# Reading a nanobody interface: mutations against a DUF4286 protein

Target, a DUF4286 family protein from Bacteroidia (possibly one domain of it): MYLFNASFYIEENDILAWNSWVRGEFLPRVEEASGGLKGEQYEVISSRAGSMRIFSIQWRCVEEELDILDKAVAEQLGNYQAQGADPSTWFCSIMKML

Starting nanobody: QVQLQESGGGLVQTGGSLRLSCKASGRGFKFYGMAWSRQAPGKQREFVASISPFGGYIYYSGSVKGRFTVSRDNAKETVYLQMNDLKPEDSAVYYCAARHISGGLTGEEFYDYWGRGTQVTVSS

In silico complex, binder last:
């Protein structure tokens, strides 16, 4: 069992718009492209990145689903970047459950 | 642990092409994002290109976009950098690196393993 993670650094004034995009477009489109994988959204509340808040979206998956998630998430991050988002404000990582 | 070995460097004329390879050994290559960086004499090492674990996300520095292409073959545990339309300012030691993240972050704090580098020299 694996976790695919996408982390975001979001300015306070952008949080409402970002969250609207995540719930209305990002999560549904990744779910459609991945064959039904649902992301869970979290905030890192013990730390901040300067004036930015830190969010994590995590998909639980099997190893064979990592390829689809890598591509589906990247497509939506590309759409986000095309709307003006700074690519230095997010990253992805892969974790294995022990 | 991943060990990385670059190859394919050499001397080429301006406007020429080279293809670099980076062979990985060890466990878990397919779970790492991979990147290419380069360092010219007297300059800081700079980001060139990166590719996510399965090729979904590819990112280029502005100085190479449109001329260089990064790719990977997870079955062969190899990353490639196709360099076209080479310029004298592309002359550097090119390094392959494995990263525990992927995306648009280019800082070296995310690089877990580095290769030894391969020299690329572009003559006028």
């Amino acid at each position: 069992m694996y976790l695919f993670n996408a982390s975001f650094y979001i300015e306070e004034n952008d949080i409402l718009a970002w969250n609207s995009w995540v719930r209305g477009e990002f999560l549904p489109r990744v779910e459609e492209a991945s064959g039904g994988l649902k992301g869970e959204q979290y905030e890192v509340i013990s730390s901040r990145a300067g004036s930015m808040r830190i969010f994590s979206i995590q998909w639980r998956c099997v190893e064979e689903e990592l390829d689809i998630l890598d591509k589906a998430v990247a497509e939506q991050l590309g759409n986000y970047q095309a709307q003006g988002a700074d690519p230095s404000t997010w990253f992805c990582s892969i974790m294995k459950m022990l | 642990q991943v060990q990385l070995q670059e190859s394919g460097g050499g001397l080429v004329q301006t406007g020429g092409s080279l293809r670099l390879s980076c062979k990985a050994s060890g466990r878990g290559f397919k779970f790492y994002g991979m990147a290419w960086s380069r360092q010219a004499p007297g300059k800081q090492r700079e980001f060139v290109a990166s590719i996510s674990p399965f090729g979904g996300y590819i990112y280029y520095s502005g100085s190479v976009k449109g001329r260089f292409t990064v790719s990977r073959d997870n079955a062969k545990e190899t990353v490639y950098l196709q360099m076209n339309d080479l310029k004298p300012e592309d002359s550097a030691v090119y390094y392959c690196a494995a990263r525990h993240i992927s995306g648009g972050l280019t800082g070296e704090e995310f690089y877990d393993y580095w290769g030894r580098g391969t020299q690329v020299t572009v003559s006028s």

The site spans a helical surface of the target, including E63, L66, D67, D70 and A74, and neighboring strands that carry Y2 and W90 to I94. The nanobody approaches with all three of its CDR loops. Residues are numbered sequentially along each chain, not by an antibody scheme.

All structures and outcomes here are computed, and none has been checked by experiment. Each design mutates the baseline, the best nanobody so far, and is compared with it.

## 1. F54N/I101V

What happens with asparagine at CDR2 position 54 and valine at CDR3 position 101?

Prediction: A large loss. In the baseline, F54 lies against target L66, D67 and D70, its backbone hydrogen-bonded to D70, while I101 rests on target F91. The mutant cannot be placed reliably on the target. Both mutations remove nonpolar surface, and either could be responsible.

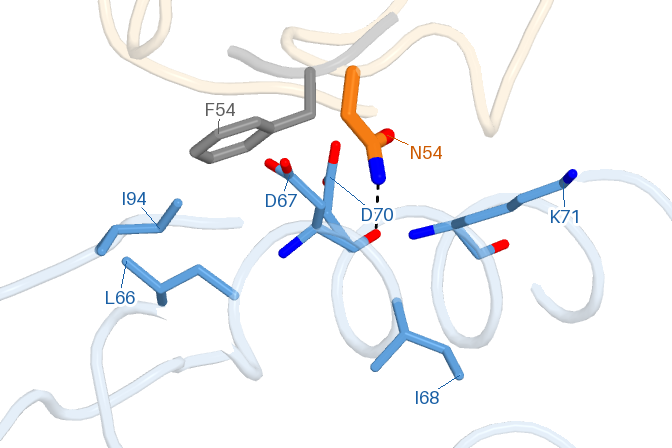
F54N near target L66, D67 and D70, with the old side chain in gray, the new one in orange and target residues in blue. Here and below, any dashes link polar atoms that lie close in one sampled model; the text counts only contacts that most of the models share.

## 2. F31S

How does serine fare at position 31 in CDR1?

Prediction: The calculation strongly disfavors it. The F31 ring covers target Y2, E63 and L66, and with serine no dependable binding arrangement emerges. A small hydroxyl side chain probably leaves this patch unfilled.

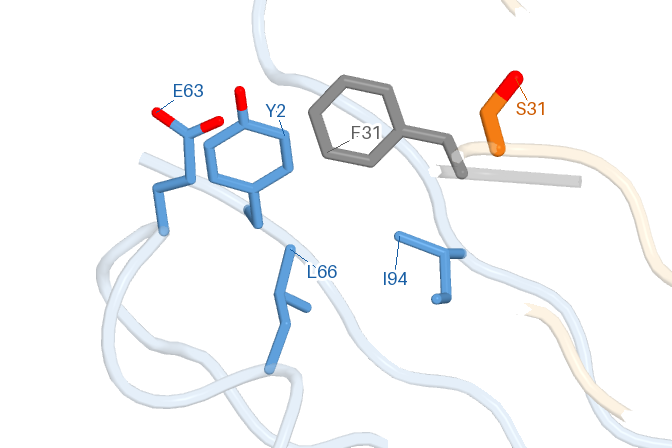
F31S with target Y2, E63, L66 and I94.

## 3. F31T

What about threonine at the same position?

Prediction: This is a loss. T31 gives up the ring's contacts with target Y2, E63 and L66 and only grazes I94. Threonine has a methyl group that serine lacks, but it still appears too short to stand in for phenylalanine.

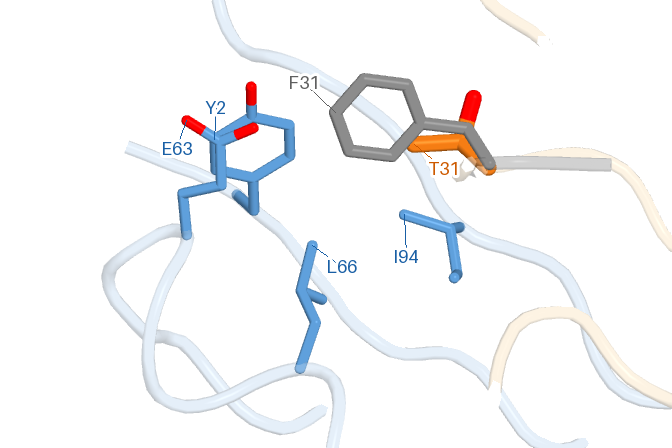
F31T beside target Y2, E63, L66 and I94.

## 4. I101W

What does tryptophan do at CDR3 position 101?

Prediction: It is disfavored. W101 keeps isoleucine's contact with target F91 and adds S93, but binder Y59 leaves target P87 and binder L105 leaves F91. The bulky ring may gain its contact at the expense of its neighbors' fit.

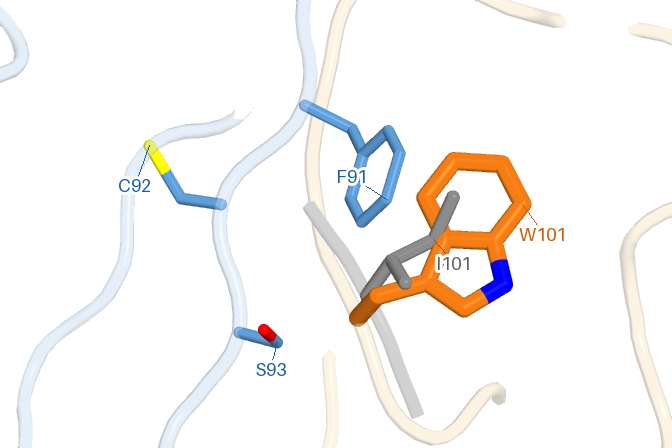
I101W next to target F91, C92 and S93.

## 5. L105M

How does methionine compare with leucine at CDR3 position 105?

Prediction: The calculation favors it. L105 sits against target S88 and F91, and M105 keeps both while reaching Y9 and T89. Its longer, unbranched side chain plausibly follows this surface more closely. L105M enters the baseline.

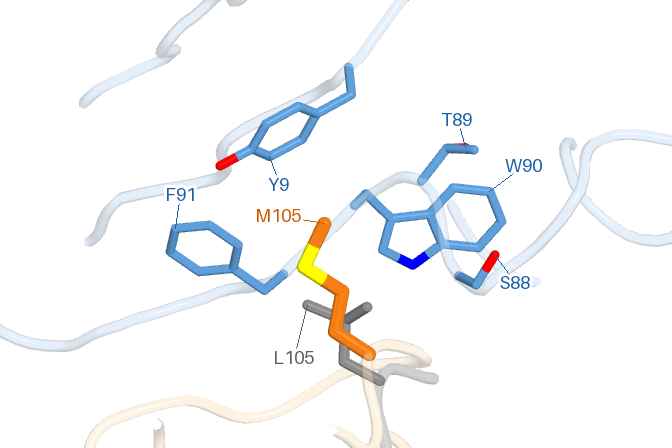
L105M among target Y9, S88, T89 and F91.

## 6. F54H

What follows from histidine at CDR2 position 54?

Prediction: A large loss follows. H54 meets the same target residues as phenylalanine, L66, D67 and D70, and keeps the backbone hydrogen bond to D70. Over in CDR3, binder G104 loses a backbone bond to target P87. The local contacts do not explain the size of the loss, though a smaller, more polar ring may suit L66 less well.

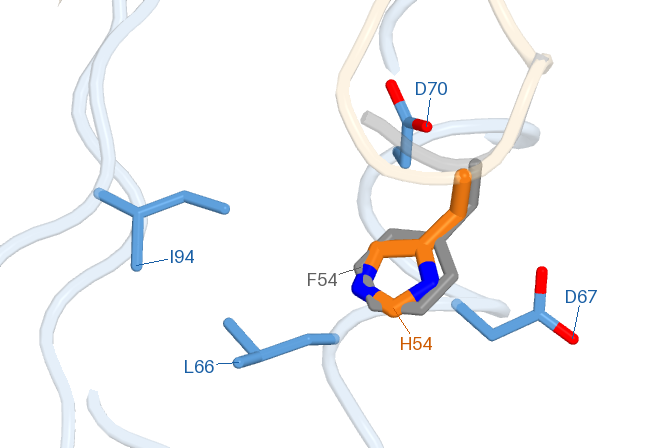
F54H against target L66, D67 and D70.

## 7. F31V

How does valine perform at CDR1 position 31?

Prediction: It is disfavored by the calculation. Like threonine, valine just brushes target I94 and misses Y2, E63 and L66. Since valine is fully nonpolar, greasiness alone seems insufficient here, and the reach and breadth of the ring probably matter.

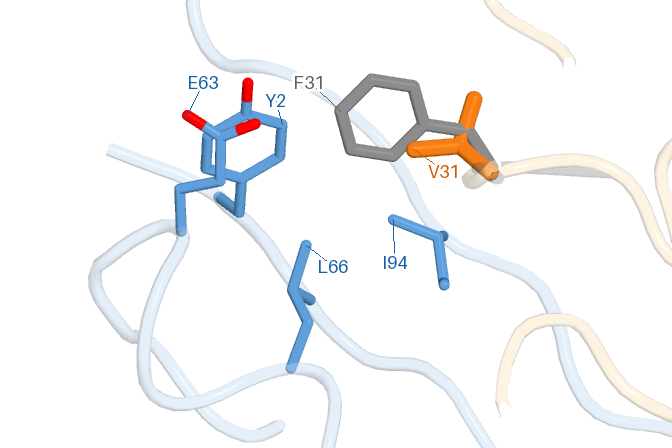
F31V with target Y2, E63, L66 and I94.

## 8. G104L

What if CDR3 glycine 104 becomes leucine?

Prediction: The loss is large. G104 makes a backbone-to-backbone hydrogen bond with target P87, and the leucine variant has no trustworthy placement. Glycine allows close approach and unusual backbone angles, either of which a leucine could obstruct.

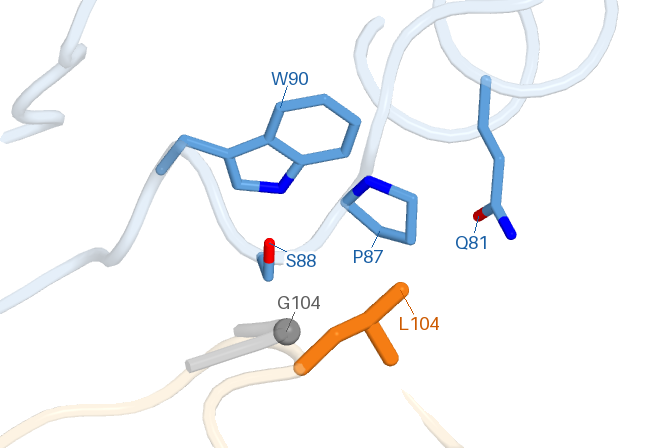
G104L near target Q81, P87, S88 and W90.

## 9. Y57W/S102I

What comes of tryptophan at CDR2 position 57 with isoleucine at CDR3 position 102?

Prediction: The pair is disfavored. W57 extends tyrosine's contact with target A74 to V73, L77 and C92. I102 keeps serine's backbone bond to target C92 and settles against F4, C92 and I94.

Meanwhile, binder P53 leaves target I94, and binder Y59 and G104 both lose their hold on P87. Local additions may be outweighed by disruption elsewhere, but the two mutations cannot be judged separately.

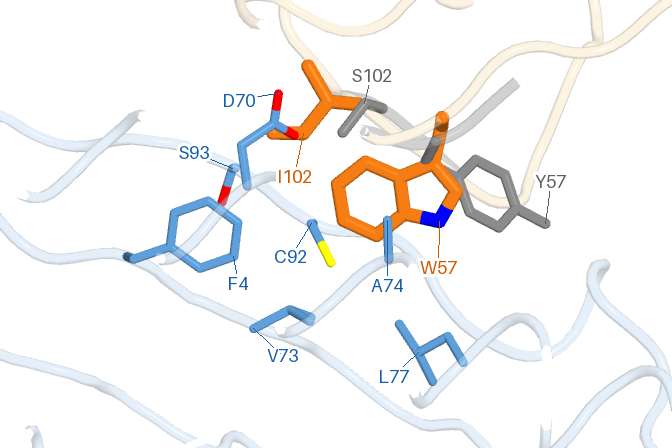
Y57W/S102I with target F4, V73, A74, L77 and C92.

## 10. I101W

How does tryptophan at 101 fare now that the baseline carries M105?

Prediction: This time the loss is large. W101 again touches target S93 as well as F91, and no other contact is seen to disappear, so the contacts leave the result unexplained. Isoleucine is preferred in both backgrounds.

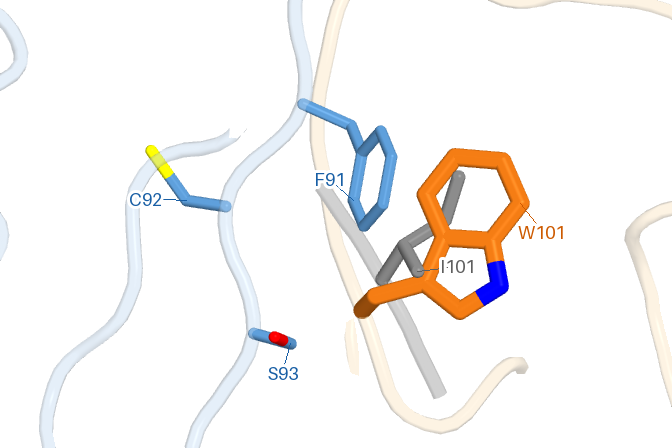
I101W alongside target F91, C92 and S93.

## 11. F54I/G56P

What is the effect of isoleucine at 54 and proline at 56, both in CDR2?

Prediction: The calculation strongly disfavors them. Baseline F54 and G56 both hydrogen-bond to target D70 through their backbones, whereas the mutant finds no convincing fit. Proline has no backbone NH to donate, and isoleucine lacks the flat ring, so either change could unsettle the loop.

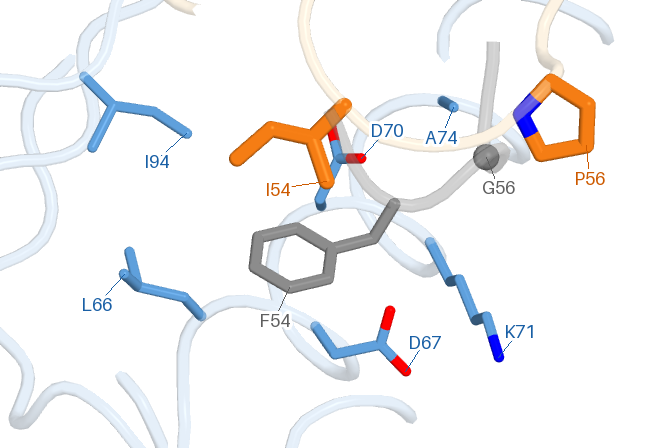
F54I/G56P near target L66, D67, D70 and K71.

## 12. S52Y/G103S

What happens with tyrosine at CDR2 position 52 and serine at CDR3 position 103?

Prediction: The result is a large loss. S52 normally hydrogen-bonds to target D70, and G103 lightly touches target W90. With both replaced, the modelled complex is too uncertain to read. Tyrosine may be too long to put its hydroxyl where serine's sits, although G103S could also contribute.

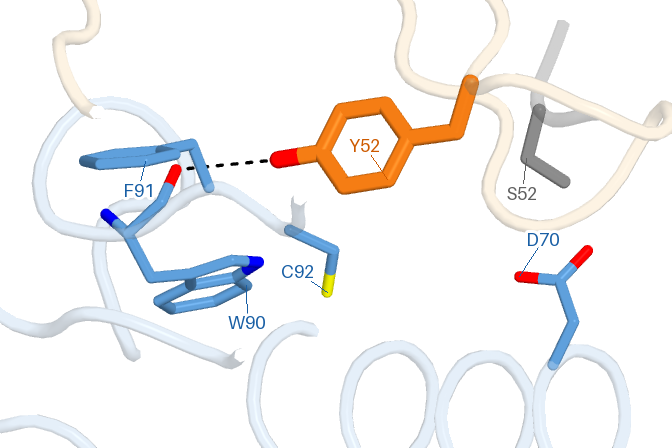
S52Y with target D70, W90, F91 and C92.

## 13. G55R/G56A

How do arginine and alanine fare in place of the CDR2 glycines 55 and 56?

Prediction: They are strongly disfavored. R55 loses glycine's backbone bond to target D70 and forms no salt bridge with it, despite the opposite charges. A56 keeps its own bond and leans on target D70 and K71. Binder Y57 gains a hydrogen bond to target W90, while G104 loses its bond to P87. Loop shape may matter more here than added charge.

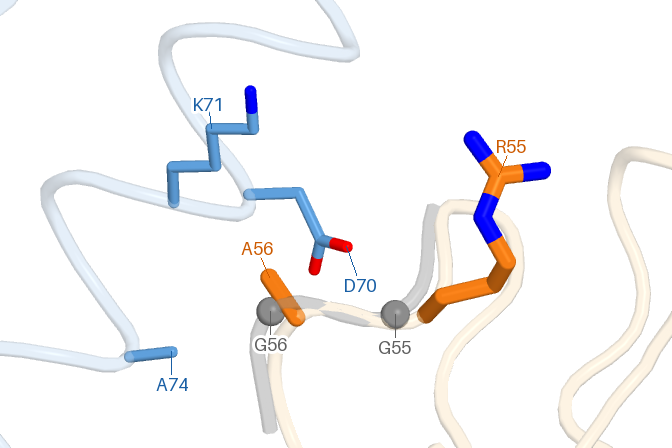
G55R/G56A beside target D70, K71 and A74.

## 14. S102W/M105N

What do tryptophan at 102 and asparagine at 105 do together in CDR3?

Prediction: They give a gain. W102 retains the backbone bond to target C92 and spreads across F4, C92, S93 and I94, a largely nonpolar strand surface that suits a broad ring. N105 gives up methionine's snug contacts and only skims target P87, S88 and W90.

In CDR2, Y57 gains contact with target L77 and a hydrogen bond to W90, while G56 loses its bond to D70. This design alone cannot divide the credit. Both mutations join the baseline, with N105 replacing the earlier methionine.

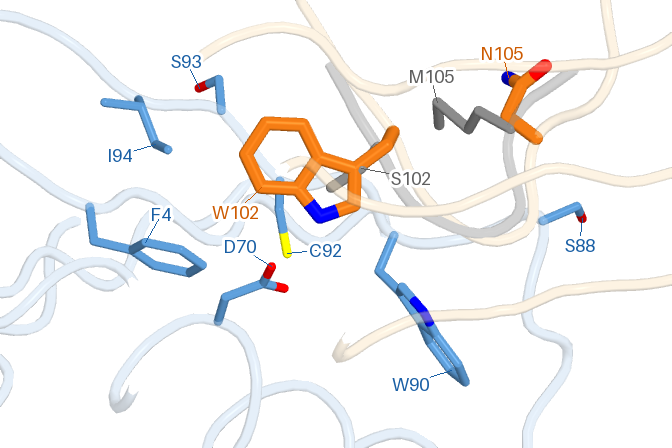
S102W/M105N among target F4, S88, W90, C92, S93 and I94.

## 15. F54N/G56S

What if CDR2 carries asparagine at 54 and serine at 56?

Prediction: A large loss results. N54 keeps the backbone bond to target D70 and adds a hydrogen bond to the backbone of D67, but abandons L66. S56 presses on target D70 and K71, which glycine only grazes. Binder G55 loses its bond to D70, and G104 gains a backbone bond to target W90. The new polar contacts apparently fail to compensate for what is lost.

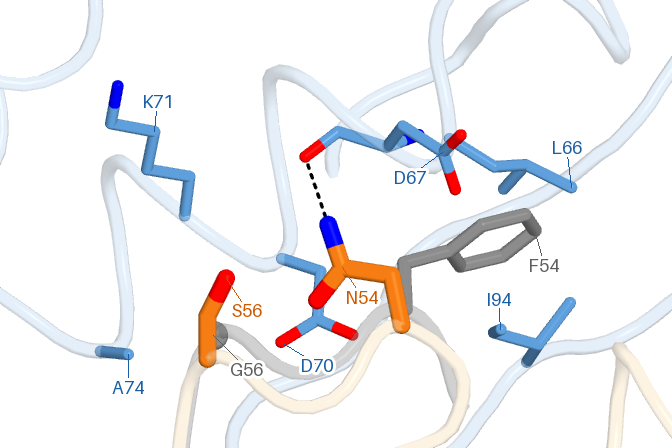
F54N/G56S with target L66, D67, D70 and K71.

## 16. F54Y/Y59M

How does CDR2 respond to tyrosine at 54 and methionine at 59?

Prediction: The calculation favors the pair. Y54 preserves phenylalanine's contacts with target L66, D67 and D70, including the backbone bond. M59 makes no lasting contact, whereas Y59 rests on target P87. Binder G104 gains a backbone bond to target W90.

Keeping a six-membered ring at 54 probably preserves the fit, but the gain cannot be assigned to either mutation. Both are carried into the baseline.

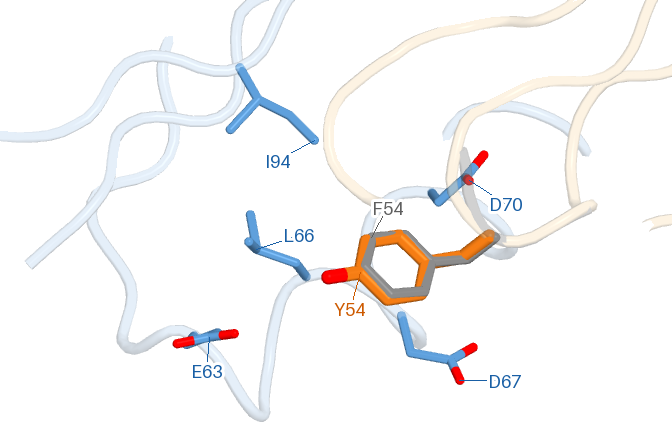
F54Y against target E63, L66, D67 and D70.

## 17. W102V/G104N

What is the outcome with valine at 102 and asparagine at 104 in CDR3?

Prediction: It is a large loss. Baseline W102 covers target F4 and C92 to I94, and G104 bonds to the backbones of target P87 and W90. The mutant yields no reliable complex. It loses both the broad ring and the glycine, so either may account for the result.

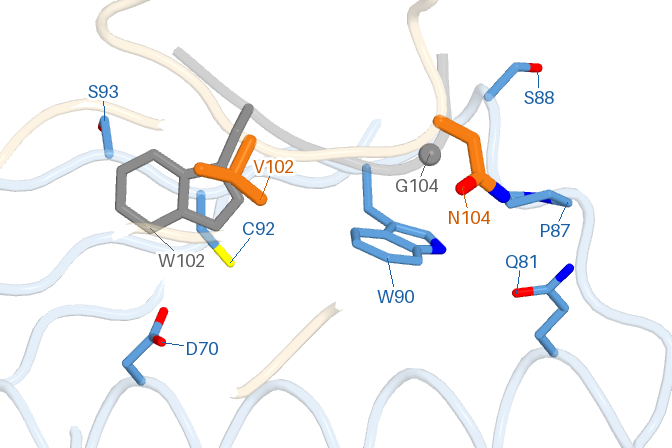
W102V/G104N near target P87, W90, C92 and S93.

## 18. W102S

What happens when position 102 alone returns to serine?

Prediction: The reversal is disfavored. S102 keeps the backbone bond to target C92 but loses the ring's coverage of F4, C92, S93 and I94. Binder G56 regains its bond to target D70 and N105 bonds to the backbone of target W90, while G104 loses P87. This single change shows that tryptophan helps in this background, probably by covering the strand surface.

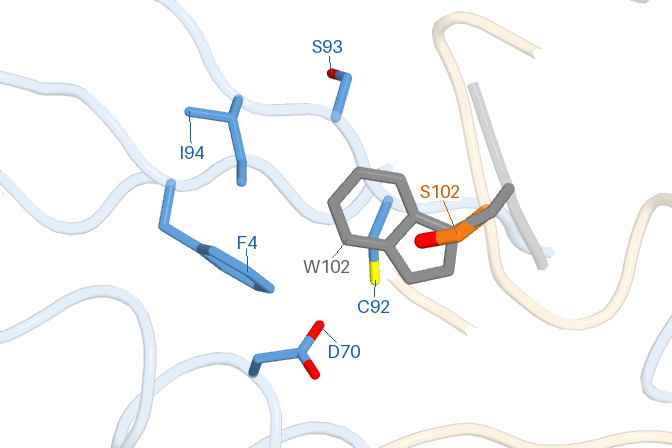
W102S with target F4, C92, S93 and I94.

## 19. F31M/G55P

How do methionine at CDR1 position 31 and proline at CDR2 position 55 fare?

Prediction: The calculation strongly disfavors the combination. In this baseline F31 lies against target Y2 and L66, whereas M31 reaches E63 and L66 but misses Y2. P55 cannot donate glycine's backbone bond to target D70. Binder G56 regains its bond to D70, but P53 leaves target I94. Both the lost ring and the stiffened loop are plausible causes.

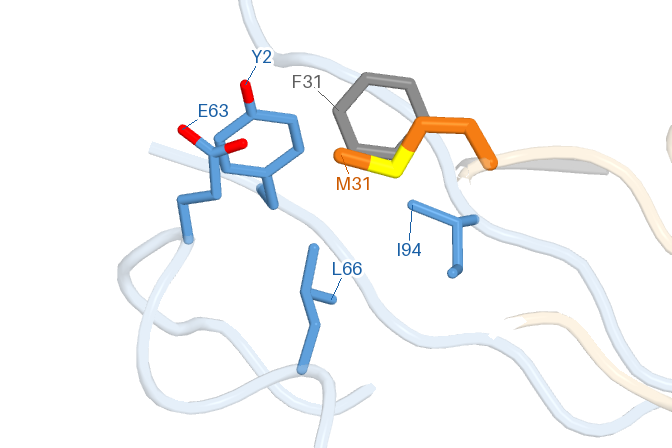
F31M beside target Y2, E63, L66 and I94.

## What this target wants from a binder

The best design overall is design 16, which differs from the start by F54Y/Y59M/S102W/L105N. It is a large predicted gain over the starting nanobody, and its interface is modelled with confidence.

Final nanobody: QVQLQESGGGLVQTGGSLRLSCKASGRGFKFYGMAWSRQAPGKQREFVASISPYGGYIMYSGSVKGRFTVSRDNAKETVYLQMNDLKPEDSAVYYCAARHIWGGNTGEEFYDYWGRGTQVTVSS

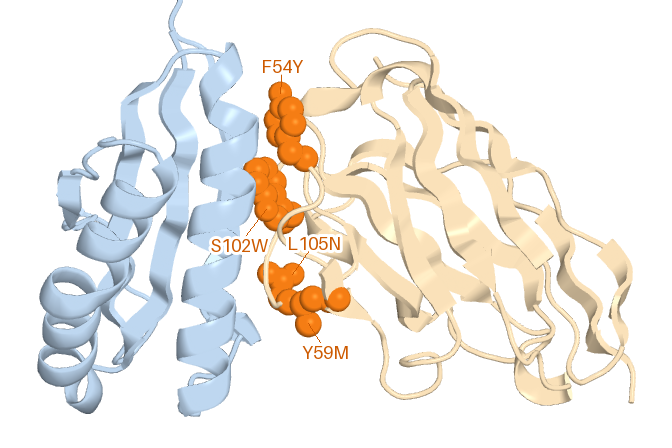
The final complex, with the target in pale blue, the binder in pale orange and side chains that differ from the start as orange spheres.

The predictions favor broad aromatic side chains at three binder positions. F31 covers target Y2 and L66, tyrosine or phenylalanine at 54 lies along L66, D67 and D70, and W102 spans F4 and C92 to I94. Small residues at 31, histidine at 54 and serine at 102 are each disfavored on their own.

They also favor keeping the loop features that form hydrogen bonds. Binder S52 and the backbones of Y54 and G55 engage target D70, while the backbones of W102 and G104 pair with target C92, P87 and W90. Every design that replaces S52, G55 or G104 is a large predicted loss, although only G104 is changed by itself.

Around this core, binder K30 forms a salt bridge with target E63, P53 rests on I94, and Y57 meets A74, L77 and W90. Binder I101, N105 and F110 gather around target F91. Position 105 looks adaptable, since methionine and asparagine both appear in favored designs.

The calculations argue against tryptophan at 101, leucine at 104 and combinations that put proline in place of the CDR2 glycines. Extra contacts at a mutated residue do not guarantee a predicted gain, and the favored designs all keep the rings at 31 and 54 and the backbone bonds from 54, 55 and 102.